# Shaping a minibinder against a chagasin-domain protein

The target was a proteinase inhibitor I42 chagasin domain-containing protein from an Acidobacteriota bacterium, or possibly one domain of it. Its site combined beta strands bearing several arginines and an exposed tyrosine with neighbouring loops and a short helix.

Target sequence: MSGASPSLVALLLLVSCATSPIDPRTVRLDAEFTLAPGQTAQVEGGGLRVTFYGVSADSRCPTGVTCVWEGDAVVVLAVRPSGSAASRSELHTSGRYPAEAEVGGYRVRLAYLAPLPRADAAPTPAEYRATLLVLRK

Starting minibinder, 73 residues: GFLERLKDALNYFEPNENNREIYEKMLKKVREVLKSSDDEEDYEKAKKLAKELAKEFGLDEDGLDFMLYWISQ

All structures and binding effects here were computed rather than measured, and they could be mistaken.

In the starting model, binder helix 4 lay against the strands, with Asp60, Glu61, Asp62 and Asp65 forming an acidic cluster opposite target Arg49 and Arg80. Binder Phe66, Tyr69 and Trp70 gathered around target Tyr53, while the loop after helix 1 reached target Arg129. Each candidate was made from the template, meaning the best design up to that point.

## The acidic cluster and the aromatic contacts

E61V+D62E versus the template gave a large advantage in predicted binding to the template. Binder Glu61 had formed a salt bridge with target Arg80, and binder Asp62 with target Arg49 and Arg80. The candidate could not be placed reliably on the target. Removing one carboxylate and moving its neighbour plausibly spoiled the match to the arginines.

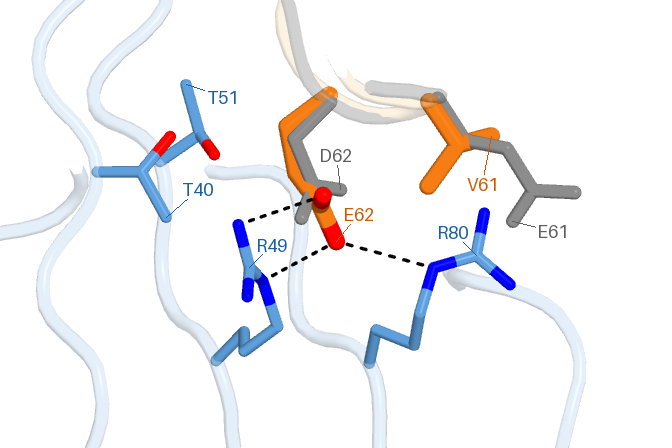
E61V+D62E near target Arg49 and Arg80, with old side chains in gray, new ones in orange and target residues in blue. Throughout, dashed lines are the polar contacts of just the one model drawn; the text goes by what most predictions agree on, which may be fewer bonds.

E14Q+F66H likely disfavored complex formation, and strongly. Binder residue 14 exchanged its salbridge to target Arg129 for a backbone hydrogen bond with Pro37 and contact with Ala126. Binder His66 stayed against target Tyr53 and hydrogen-bonded to its backbone, but lacked the phenylalanine's contacts with target Pro37 and Gly38. Either the missing charge or the smaller, more polar ring could have been responsible.

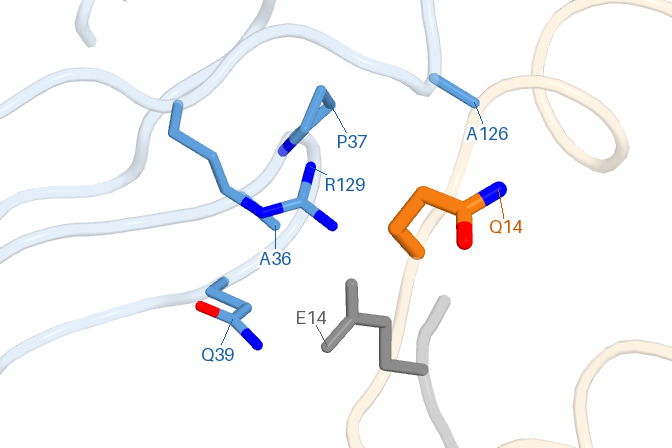
E14Q beside target Pro37, Ala126 and Arg129.

With Y12K+I22P, the binder was predicted to grip the target far worse. Binder Tyr12 had covered target Pro125 and Ala126, whereas lysine reached only Pro125. Binder residue 22 merely grazed target Pro21 before and after, but it sat in helix 2, where a proline may have disturbed the backbone.

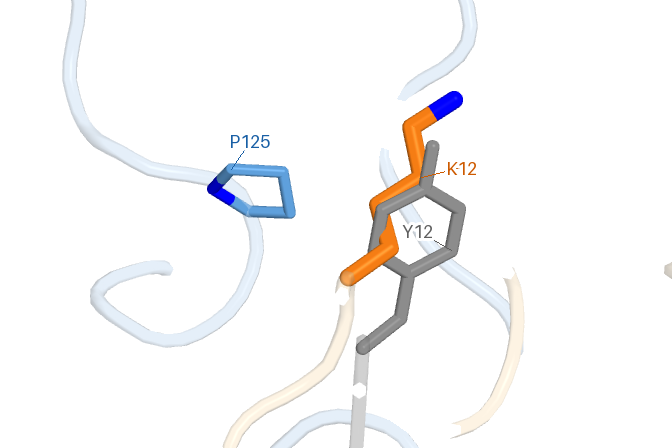
Y12K near target Pro125, with the old binder laid onto the new pose.

The D62E candidate was set against the template, and its computed binding was far inferior. Glutamate still paired with target Arg49 and Arg80, but binder Glu61 no longer rested against Arg80, and binder Asp65 left that arginine for target Tyr53. With the charge unchanged, one extra methylene was apparently enough to unsettle the neighbouring acids.

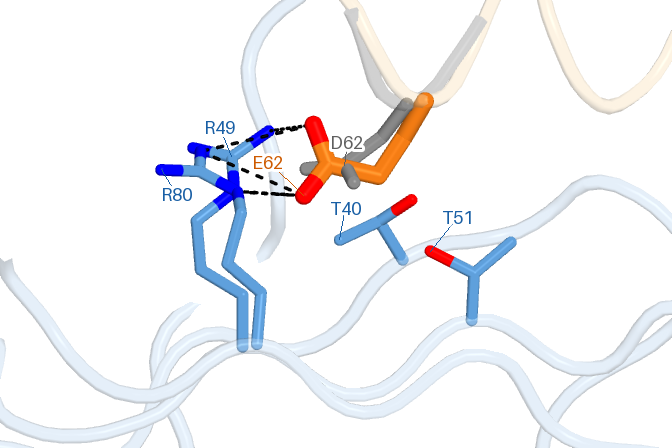
D62E among target Thr40, Arg49, Thr51 and Arg80.

## The surface around target Pro37 and Gly38

For N11S+I22V+F66Y versus the template, the predicted binding advantage went to the candidate. Binder Tyr66 kept the ring's contacts with target Pro37, Gly38 and Tyr53, while binder residue 11 remained outside the interface. Binder Val22 settled against target Pro21, binder Asn19 met that proline and hydrogen-bonded to its backbone, and binder Phe13 reached target Gln39. A closer fit at the Pro21 loop may have helped, though no single mutation could be credited. All three were carried forward.

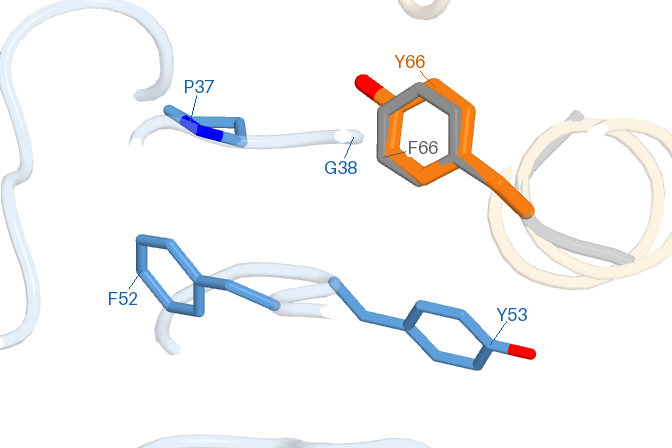
F66Y with target Pro37, Gly38, Phe52 and Tyr53.

F13H likely left complex formation unaffected. In the binder loop after helix 1, histidine stayed against target Gly38 and added a hydrogen bond to its backbone, but let go of Gln39. Elsewhere, binder Asp62 drew against target Arg80 and binder Leu59 left target Pro21. Gains and losses seemed to cancel, and the template was kept.

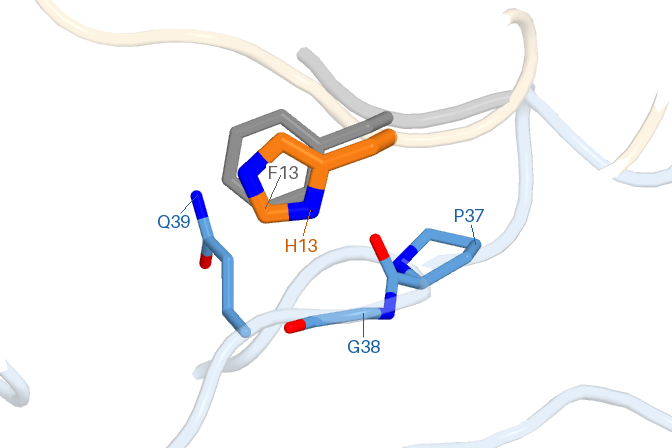
F13H next to target Pro37, Gly38 and Gln39.

With E14H+Y66M, the modelled grip on the target was far worse. Binder His14 touched target Ala36 and Ala126 and hydrogen-bonded to the backbones of Pro37 and Ala126, but the salt bridge to Arg129 was gone. Binder Met66 retained target Gly38 and Tyr53 while losing Pro37. As with E14Q+F66H, new hydrogen bonds apparently could not make up for losing the acid and the six-membered ring together.

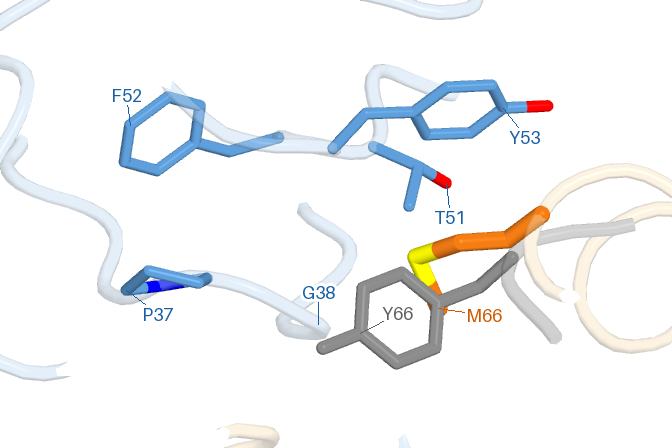
Y66M facing target Pro37, Gly38 and Tyr53.

Set against the template, F13M was predicted to be the superior binder. Methionine lay against target Gly38 without the phenylalanine's contact to Gln39, and binder Leu59 lost target Pro21. These contacts did not explain the gain, although a flexible side chain may have fitted more comfortably over the glycine. Met13 joined the template.

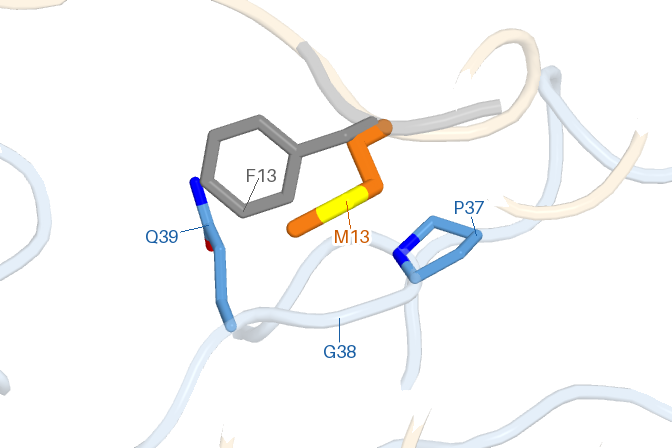
F13M alongside target Pro37, Gly38 and Gln39.

E14D+Y43E versus the template was a tie in predicted binding. The shorter binder Asp14 still formed the salt bridge with target Arg129, and binder residue 43, in helix 3, had no lasting contact in either form. Either acid seemed able to serve at position 14 in this setting. Neither mutation was kept.

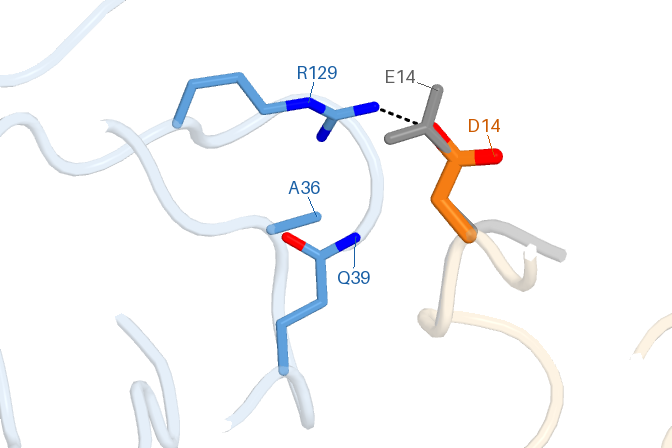
E14D with target Ala36, Gln39 and Arg129.

## The target's Ile22 loop and nearby arginines

K7E+G63L likely favored complex formation. In binder helix 4, Gly63 had offered the target nothing, whereas leucine reached target Ile22, taking over from binder Leu59. Binder Tyr12 also gained target Pro37, while residue 7 in helix 1 stayed clear of the interface. Leucine could both bury nonpolar surface and steady the helix, but its effect was not separated from the charge reversal. Both mutations entered the template.

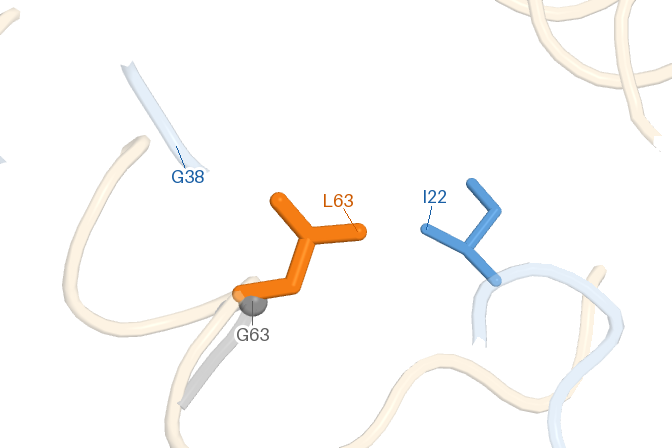
G63L near target Ile22 and Gly38.

With L10I+N19E+D39P, the binder was expected to hold the target far less well. Binder Asn19, in a loop, had leaned on target Ile22, but glutamate only skimmed Pro21 and Ile22. The pose shifted, separating binder Tyr23 from target Ile22 and binder Tyr12 from target Ala126. A charge may have suited this nonpolar patch poorly, though binder residues 10 and 39, neither in steady contact, could have acted through the fold.

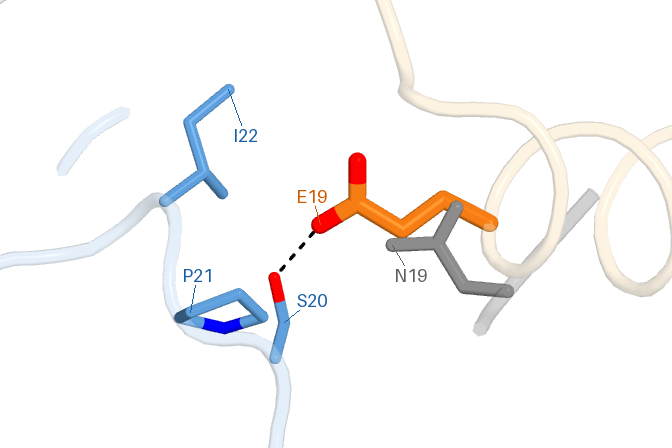
N19E by target Ser20, Pro21 and Ile22, with the old binder laid onto the new pose.

When F57H+D60T+D65N was compared with the template, its predicted binding was far inferior. Binder Thr60 lost the aspartate's salt bridge to target Arg49, and binder Asn65 lost the one to target Arg80. Binder residue 57, in helix 3, only brushed target Pro21 either way. Thinning the negative charge opposite the arginines was the simplest explanation.

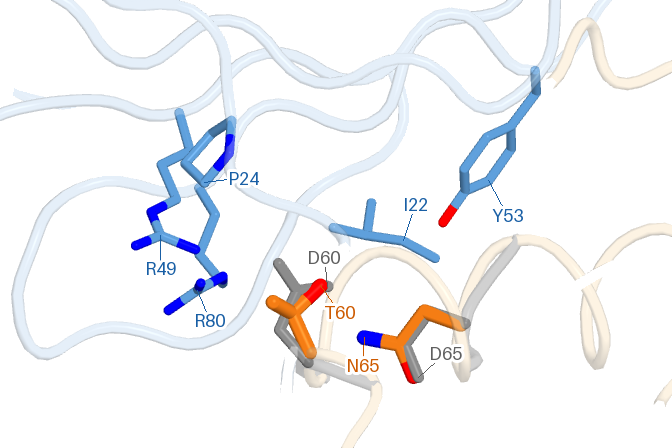
D60T+D65N with target Ile22, Arg49, Tyr53 and Arg80.

Y23P versus the template left the template far ahead in computed binding. Binder Tyr23 had rested on target Ile22, and no dependable pose emerged for the candidate. Proline removed both the ring and a backbone hydrogen-bond donor in helix 2, so the cost could have come from the interface, the fold or both.

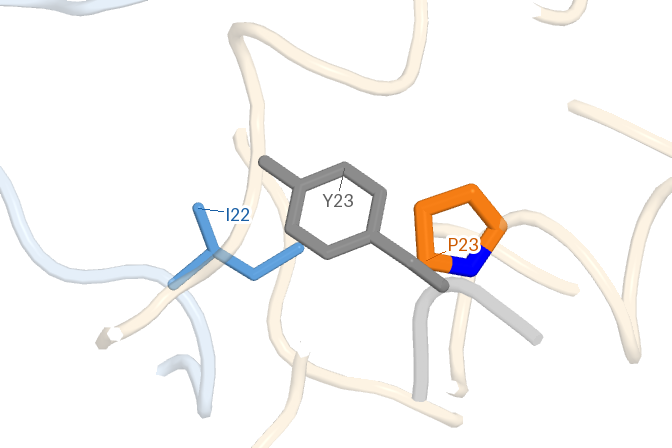
Y23P near target Ile22, with the candidate laid onto the template's pose.

## Helix 4 and the target's strands

E61D+D62E+D65Y likely disfavored complex formation. Binder Glu62 still bridged to target Arg49 and Arg80, but the shortened Asp61 lost its hold on Arg80, and binder Tyr65 traded a salt bridge there for a glancing contact with target Tyr53. Reach as well as charge appeared to matter. The setback was milder than for D62E alone on the starting design, a difference the contacts did not explain.

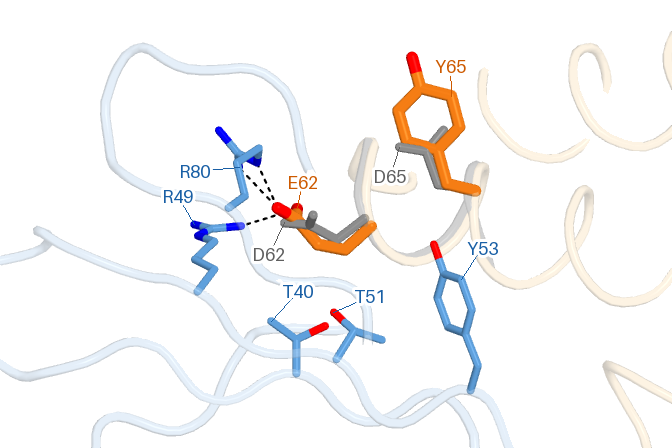
D62E+D65Y opposite target Arg49, Tyr53 and Arg80.

With L59F+E61D+Y66I, the predicted grip was far weaker. Binder Ile66 kept target Tyr53 but not Pro37 or Gly38, and binder Asp61 scarcely reached target Arg80. In a shifted pose, binder Phe59 met target Ile22 while Leu63 lost it, and the salt bridges from binder Asp62 to target Arg49 and binder Asp65 to target Arg80 broke. A shorter acid, a missing ring and competition for target Ile22 could each have contributed.

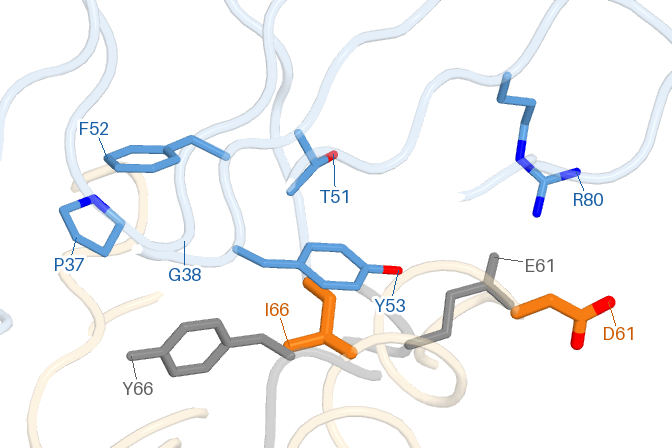
Y66I+E61D with target Pro37, Gly38, Tyr53 and Arg80.

Set beside the template, E14D+L34V was far inferior in modelled binding. Binder Glu14 had paired with target Arg129, binder Leu34 had made no steady contact, and the candidate found no convincing pose. Since E14D had been tolerated earlier, suspicion fell on the beta-branched valine in helix 2, although aspartate might have behaved differently on this template.

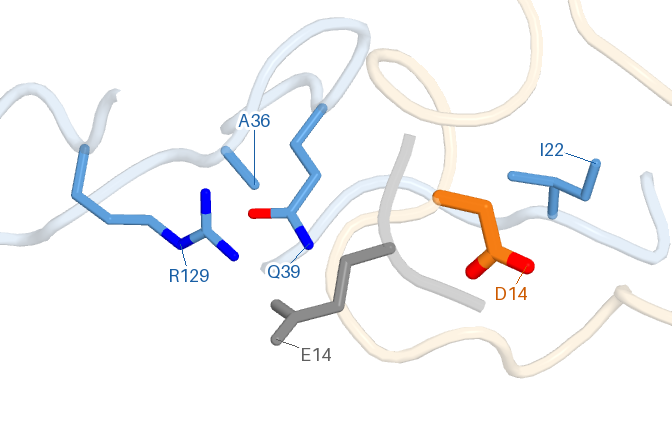
E14D near target Ala36, Gln39 and Arg129, with the candidate laid onto the template's pose.

For E61W+Y69L versus the template, predicted binding heavily favored the template. Binder Glu61 had paired with target Arg80, and binder Tyr69 had spread across target Tyr53, Val76 and Arg88. The candidate's placement was too uncertain to read contacts from, but tryptophan could not supply the charge, and leucine probably could not span the same surface.

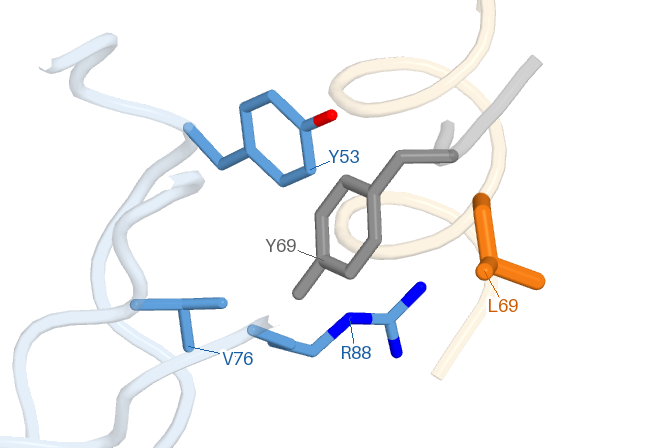
Y69L near target Tyr53, Val76 and Arg88, with the candidate laid onto the template's pose.

## The whole interface

The best design carried K7E+N11S+F13M+I22V+G63L+F66Y. It was predicted to bind far better than the starting design, and its interface was modelled with confidence.

Final sequence: GFLERLEDALSYMEPNENNREVYEKMLKKVREVLKSSDDEEDYEKAKKLAKELAKEFGLDEDLLDYMLYWISQ

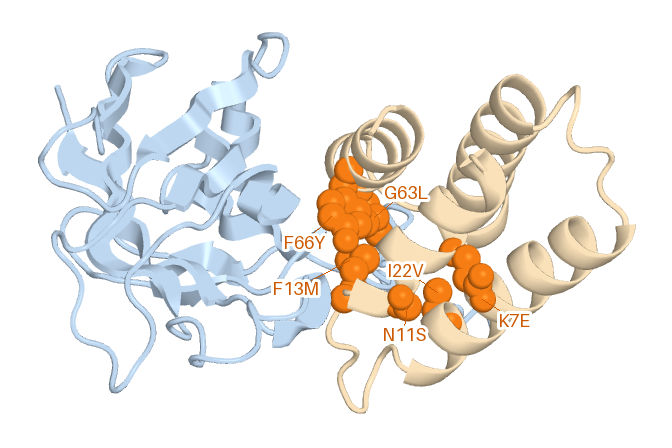
The final complex, with the target in pale blue, the binder in pale orange and side chains that differ from the start as orange spheres.

The predictions favored a binder that met the target's arginines with well-placed acids: Asp60, Glu61, Asp62 and Asp65 opposite target Arg49 and Arg80, and an acid at 14, most safely glutamate, opposite target Arg129. The clearest length preference was for aspartate over glutamate at 62.

They also favored broad aromatic side chains, with binder Tyr66 across target Pro37, Gly38 and Tyr53, binder Tyr69 over target Tyr53, Val76 and Arg88, and binder Tyr12 on target Pro37, Pro125 and Ala126, although these were only varied alongside other mutations. Binder Trp70 hydrogen-bonded to the backbone of target Tyr53 and was never tested. Methionine was preferred at binder position 13 over target Gly38, while the target's Pro21 and Ile22 were best met by the binder's uncharged Asn19, Val22, Tyr23 and Leu63.

The models argued against neutralizing or resizing the acidic cluster, replacing those tyrosines with nonaromatic side chains, placing a charge at binder position 19, and putting proline into helix 2.